# Mutating a Minibinder Against an Archaeal Roadblock/LAMTOR2 Protein

The target was a Roadblock/LAMTOR2 domain-containing protein from Archaea.

Target sequence: MSVSSRLADDLFALDDRVRYVAVLDRNHKLVESRMRSSVMSLTPGEYDRKFMGSVPPLVLDTVSQLEAQCGPVSHISIQYQRVDLVFFPYNNQILALSLEPGPLEPILRKLKDKFGLKIHL

Starting binder sequence: NDNEEFTFVLLAVIAQVAAEGPLVFPLTGRELFLFFKAKFKELKEQGYSLEEIQEKLAEEMRKLNRESQ

All structures and binding outcomes described here were predicted by computation, and none was measured in an assay.

## 1. Gly29 to Met

Gly29, in the binder's second helix, formed a backbone-to-backbone hydrogen bond with target Gly53. With methionine there, predicted affinity decreased sharply, and the starting design remained the incumbent. The variant had no reliable binding pose. Such a close approach of backbones probably left little room for a side chain.

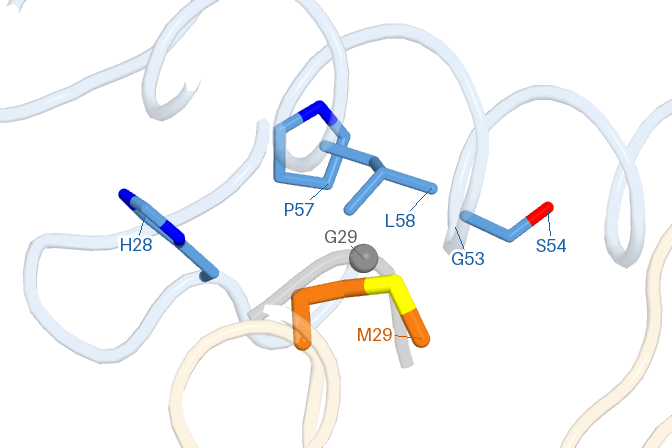
Gly29 to Met, with the old residue in gray, the new in orange, and target His28, Gly53, Ser54, Pro57 and Leu58 in blue. Here and below, any dashes link polar atoms that lie close in one sampled model; the discussion ignores those that don't recur across predictions.

## 2. Leu32 to Phe and Phe33 to Pro

In the same helix, binder Leu32 rested against target Leu58, and binder Phe33 against target Asp61, Thr62 and Gln65. The double variant scored far below the incumbent and could not be placed confidently. Proline may have distorted the helix, or the larger phenylalanine may have crowded the interface.

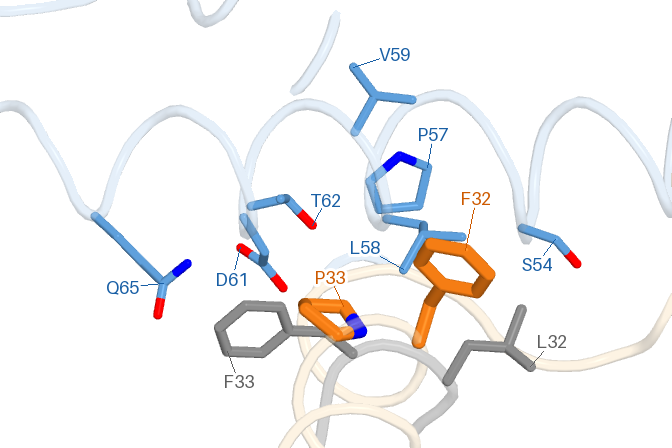
Leu32 to Phe and Phe33 to Pro, overlaid on the earlier pose near target Leu58, Asp61, Thr62 and Gln65.

## 3. Thr28 to Gly

Binder Thr28, in the loop before helix 2, only grazed target Gly53 and Ser54. Predicted binding was improved by glycine, and this variant became the incumbent. The contacts stayed marginal and did not explain the gain; glycine perhaps eased the turn into the helix.

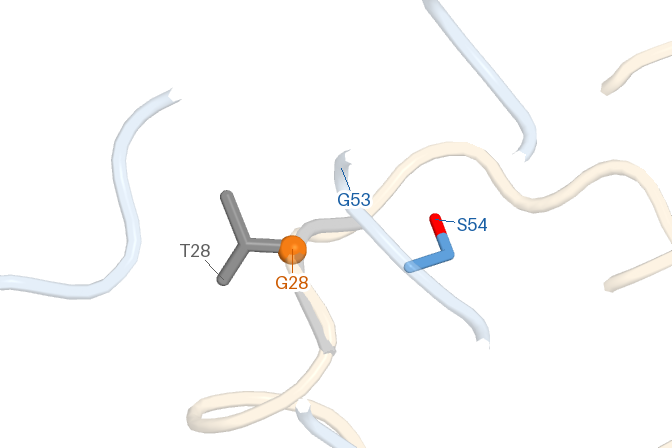
Thr28 to Gly beside target Gly53 and Ser54.

## 4. Arg30 to Glu

Arg30, in binder helix 2, lay against target His28, hydrogen-bonded to it and formed a salt bridge with target Asp61. The mutation made predicted binding much weaker and was discarded. No dependable pose emerged, plausibly because reversing the charge turned attraction to the aspartate into repulsion.

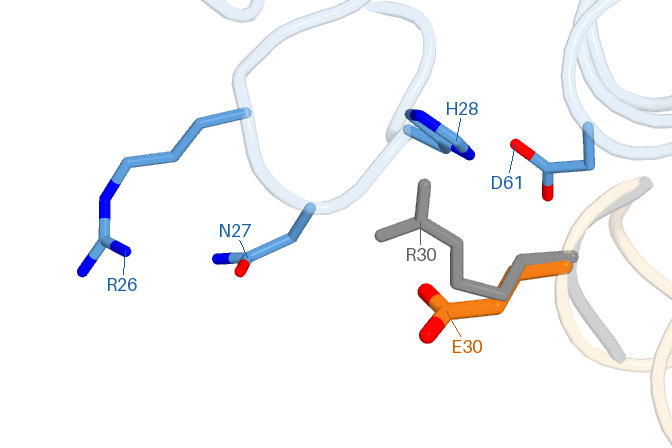
Arg30 to Glu with target Arg26, Asn27, His28 and Asp61.

## 5. Phe6 to Lys

Phe6, in binder helix 1, leaned on target Gln65. Predicted binding was essentially unchanged with lysine, so the incumbent stayed. Lysine scarcely reached Gln65, and binder Lys37 lost its hydrogen bond to that residue, suggesting that neither interaction was essential.

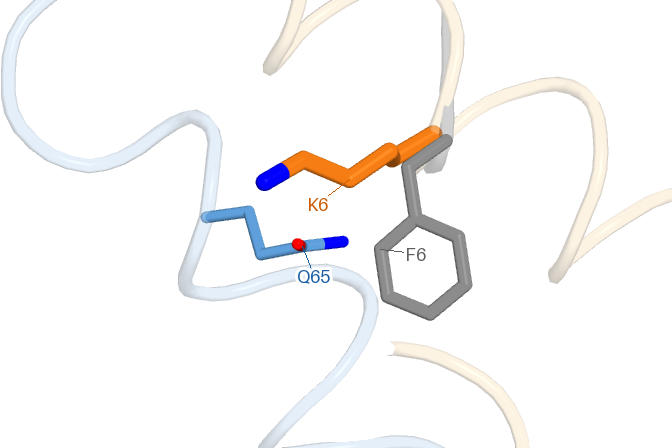
Phe6 to Lys beside target Gln65.

## 6. Leu10 to His and Phe33 to His

Binder Leu10, in helix 1, met target Thr62, while binder Phe33 covered target Asp61, Thr62 and Gln65. The paired histidines greatly underperformed the incumbent in silico, leaving the pose uncertain. Polar rings probably suited this packed region poorly, although neither mutation was tested alone.

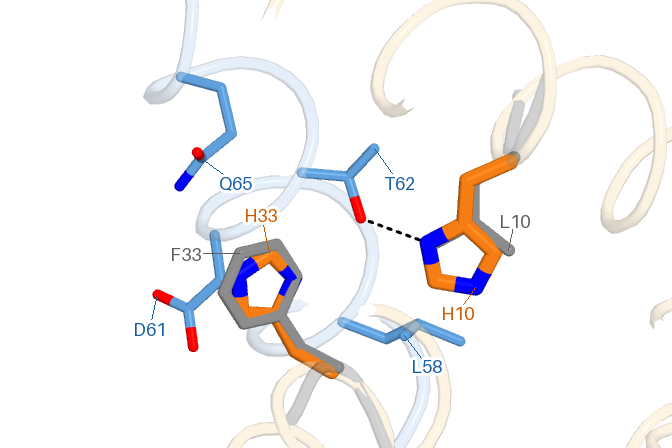
Leu10 to His and Phe33 to His near target Leu58, Asp61, Thr62 and Gln65.

## 7. Gly29 to Tyr

Tyrosine replaced binder Gly29, the backbone hydrogen-bonding partner of target Gly53. Predicted affinity decreased steeply, and glycine was retained. As with methionine, no convincing complex was obtained, reinforcing the inference that a large side chain could not fit.

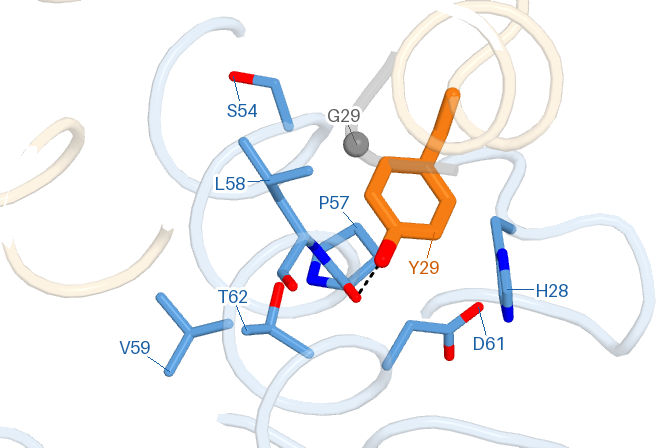
Gly29 to Tyr among target His28, Ser54, Pro57, Leu58 and Asp61.

## 8. Thr7 to Ser

Thr7, in binder helix 1, hydrogen-bonded to the target's Thr62 backbone and Gln65 while packing against its Thr62 and Leu66. The serine variant scored below the incumbent and lacked a trustworthy pose. Serine kept the hydroxyl, so threonine's methyl group may have supplied useful packing or held that hydroxyl in position.

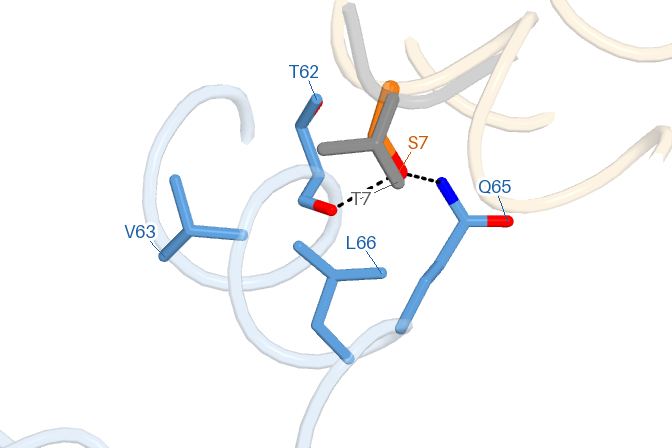
Thr7 to Ser with target Thr62, Val63, Gln65 and Leu66.

## 9. Phe25 to His

Phe25, in the binder's loop, lay against target Ser54. Predicted binding was greatly reduced with histidine, which was not kept. No pose was well supported, but the smaller, more polar ring may have been a poorer anchor for the loop.

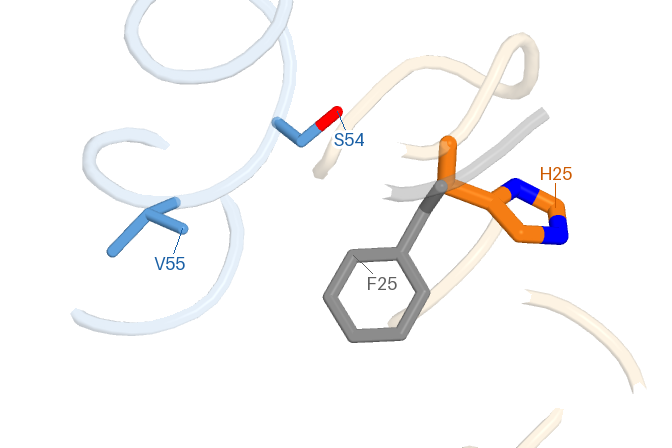
Phe25 to His beside target Ser54 and Val55.

## 10. Ile14 to Trp

Ile14, in binder helix 1, made a hydrophobic contact with target Leu58. The tryptophan variant scored far below the incumbent, and its placement was unresolved. The bulky indole was likely too large for the space isoleucine had filled.

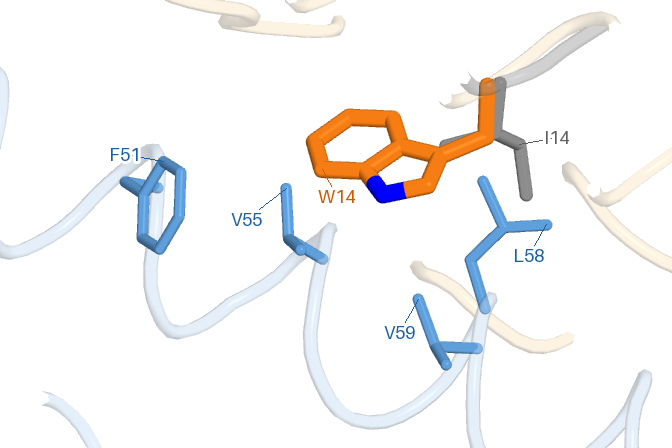
Ile14 to Trp near target Phe51, Val55, Leu58 and Val59.

## 11. Glu31 to Arg

Glu31, in binder helix 2, had no consistent contact with the target. Arginine gave much weaker predicted binding and was dropped. With no reliable new pose, the contacts offered no explanation, though repulsion from nearby target Lys29 was a possibility.

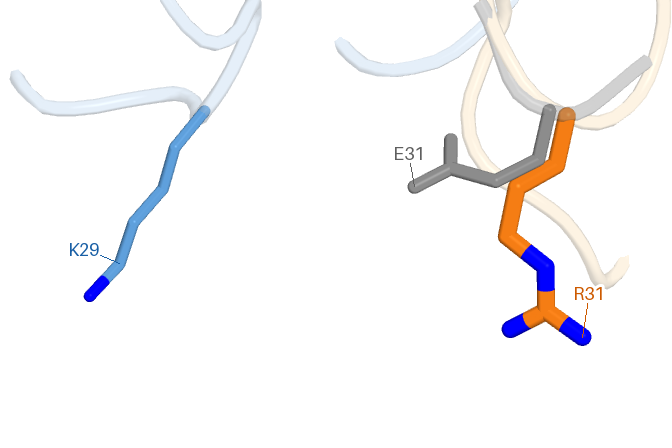
Glu31 to Arg beside target Lys29.

## 12. Phe6 to His and Thr7 to Arg

Binder Phe6 touched target Gln65, and binder Thr7 engaged target Thr62, Gln65 and Leu66. In silico, the double variant underperformed the incumbent by a wide margin and had no well-defined pose. Arginine may have overfilled the threonine site, but a contribution from histidine could not be excluded.

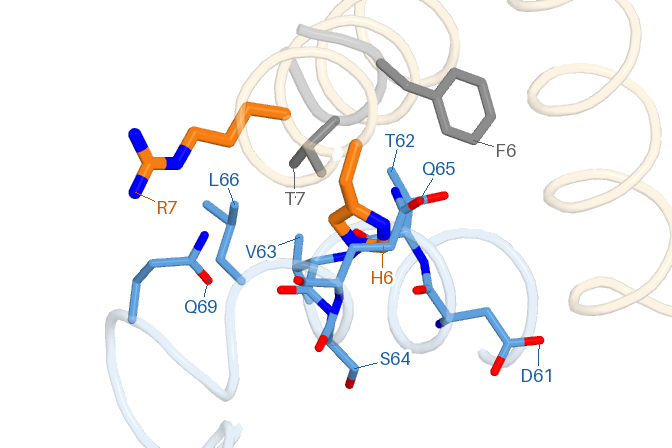
Phe6 to His and Thr7 to Arg, overlaid on the earlier pose near target Thr62, Gln65, Leu66 and Gln69.

## 13. Pro26 to Asp

Pro26, in the binder's loop, made no lasting contact with the target. With aspartate, predicted affinity increased greatly, and the variant, which also carried Gly28, became the incumbent.

Asp26 formed a salt bridge with target Lys50. Binder Val24 gained packing against target Phe51, as did binder Phe25 against target Val55, and the backbone of binder Ser68 hydrogen-bonded to Lys50. Meanwhile, binder Pro22 left target Tyr47, and binder Leu27 lost its backbone hydrogen bond to target Ser54. The charge pairing probably drove the gain, perhaps helped by the loop resettling without its rigid proline.

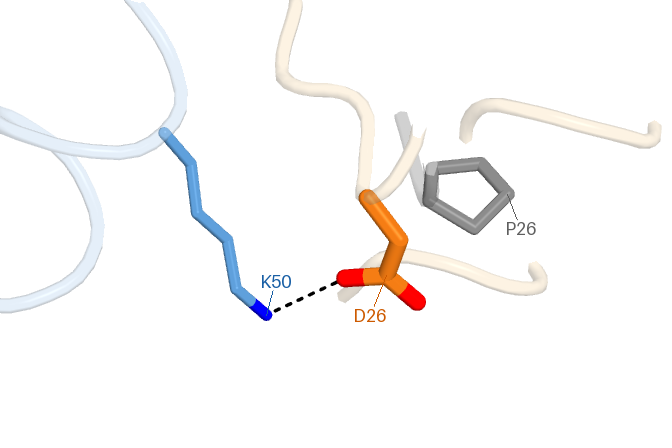
Pro26 to Asp beside target Lys50.

## 14. Glu4 to Arg and Thr7 to Leu

In binder helix 1, Glu4 and Thr7 both touched target Leu66, and the threonine also hydrogen-bonded to target Thr62 and Gln65. Together the mutations sharply reduced predicted binding, and neither was kept. Arg4 made no persistent contact, Leu7 packed against target Thr62, Gln65 and Leu66 without hydrogen bonds, and binder Phe8 lost contact with Leu66. The missing hydroxyl was a plausible cause, though it was not isolated.

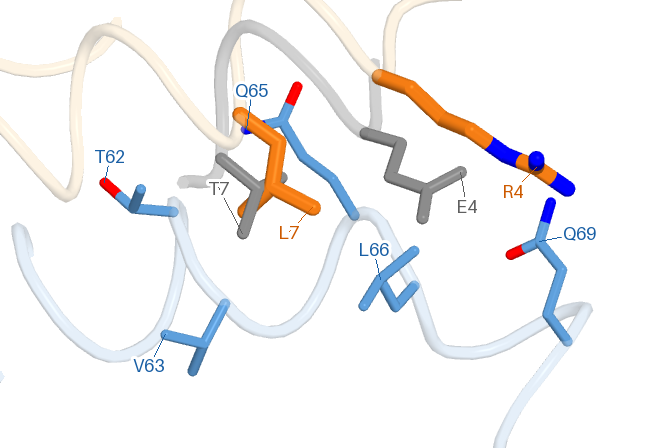
Glu4 to Arg and Thr7 to Leu with target Thr62, Gln65, Leu66 and Gln69.

## 15. Glu4 to Lys

Binder Glu4, resting against target Leu66, was next mutated alone. The variant scored about level with the incumbent, which was retained. Lysine only brushed Leu66. This tolerance of a positive charge suggested that the previous variant had suffered mainly at position 7.

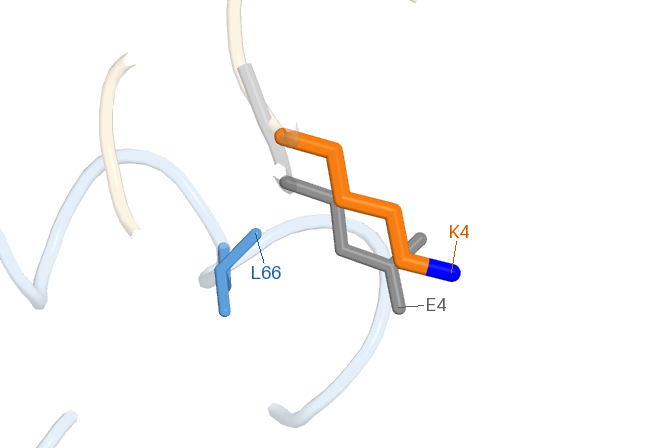
Glu4 to Lys beside target Leu66.

## 16. Leu10 to Met and Met61 to Leu

Binder Leu10 contacted target Thr62, while Met61, in binder helix 3, hardly reached target Leu58. This variant outperformed the incumbent in silico and replaced it. Met10 spanned target Leu58 and Thr62, Leu61 had no stable target contact, and binder Val24 lost its packing against target Phe51. Methionine's longer, flexible chain may have fitted better at position 10, but the gain could be assigned only to the pair.

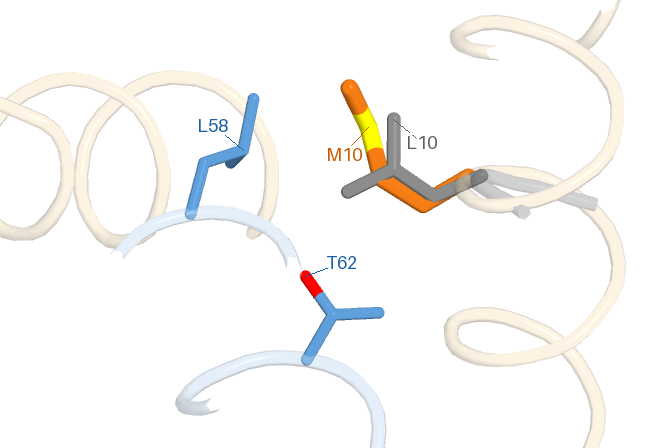
Leu10 to Met with target Leu58 and Thr62.

## 17. Val24 to Pro

Val24, in the binder's loop, sat against target Tyr47 and Lys50. Predicted binding was far weaker with proline, so valine stayed. Proline touched the same residues, leaving the loss unexplained by contacts; its constrained backbone may have strained the loop.

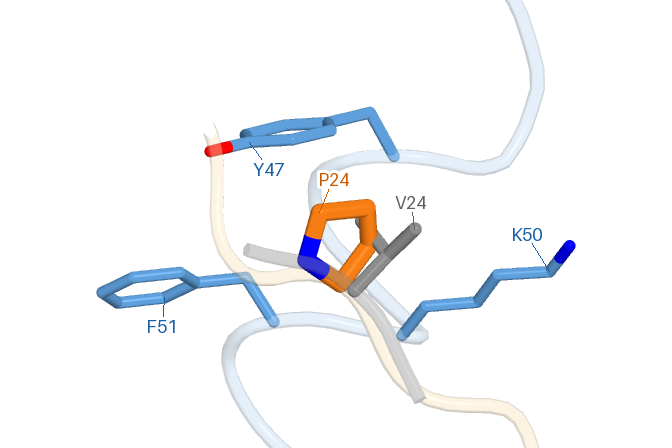
Val24 to Pro near target Tyr47, Lys50 and Phe51.

## 18. Leu23 to Asp

Binder Leu23, in the same loop, packed against target Val55. Aspartate brought a large decrease in predicted affinity and was rejected. It made only glancing contact with target Tyr47, Phe51 and Val55, probably because a short, charged side chain matched this hydrophobic patch poorly.

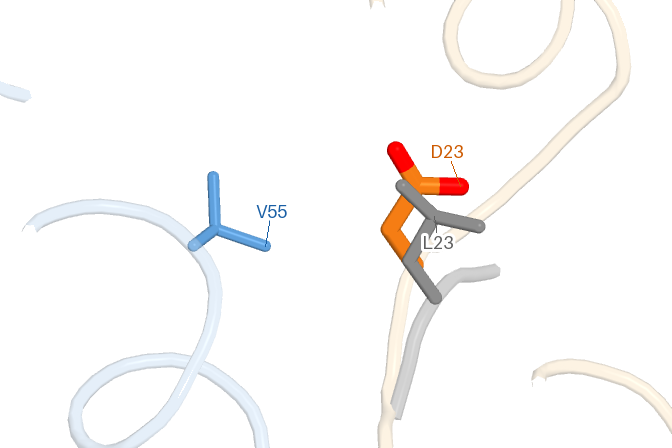
Leu23 to Asp beside target Val55.

## 19. Leu32 to Ile

Leu32, in binder helix 2, touched target Leu58. Isoleucine left predicted binding about unchanged, and the incumbent stood. The Leu58 contact survived, although binder Leu23 lost its packing against target Val55. A similarly sized aliphatic side chain apparently served as well.

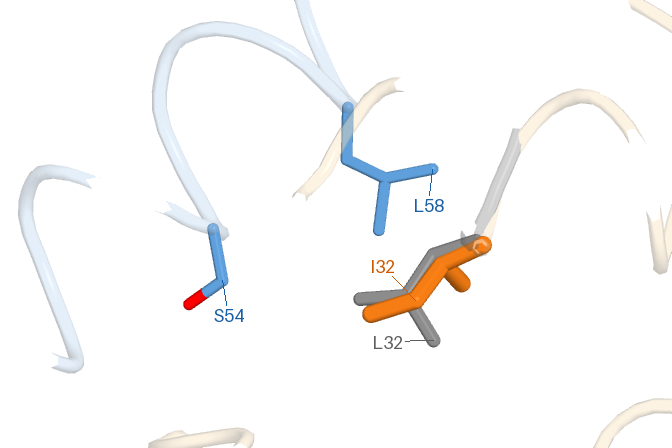
Leu32 to Ile with target Ser54 and Leu58.

## The final design and what the predictions favored

The best design was variant 16, carrying Pro26 to Asp, Thr28 to Gly, Leu10 to Met and Met61 to Leu. Its interface was confidently modelled, and its predicted binding was far stronger than that of the starting design.

Final binder sequence: NDNEEFTFVMLAVIAQVAAEGPLVFDLGGRELFLFFKAKFKELKEQGYSLEEIQEKLAEELRKLNRESQ

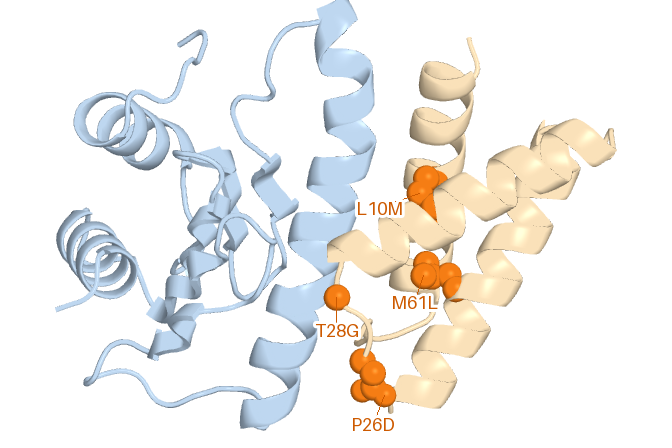
The final complex, with the target in pale blue, the binder in pale orange and the mutated side chains as orange spheres.

The predictions favored nonpolar packing along the target's helical surface. Binder Met10, Ile14 and Leu32 surrounded target Leu58, binder Leu11 met target Val63, and binder Phe33 covered target Asp61, Thr62 and Gln65. From the binder's loop, Leu23 and Phe25 engaged target Val55, and Val24 reached target Tyr47 and Lys50.

Around this core, the favored polar residues were binder Thr7 for hydrogen bonds to target Thr62 and Gln65, binder Asp26 opposite target Lys50, and binder Arg30 opposite target Asp61. Binder Glu31 paired with target Lys29 in the final model, which may explain the preference for an acid there. Glycine was preferred at binder positions 28 and 29, while positions 4 and 6 tolerated lysine and position 32 accepted isoleucine.

The predictions disfavored large side chains at binder position 29, tryptophan at 14, charge reversal at 30 or 31, aspartate at 23, proline at 24, histidine at 25, and even the conservative exchange of Thr7 for serine.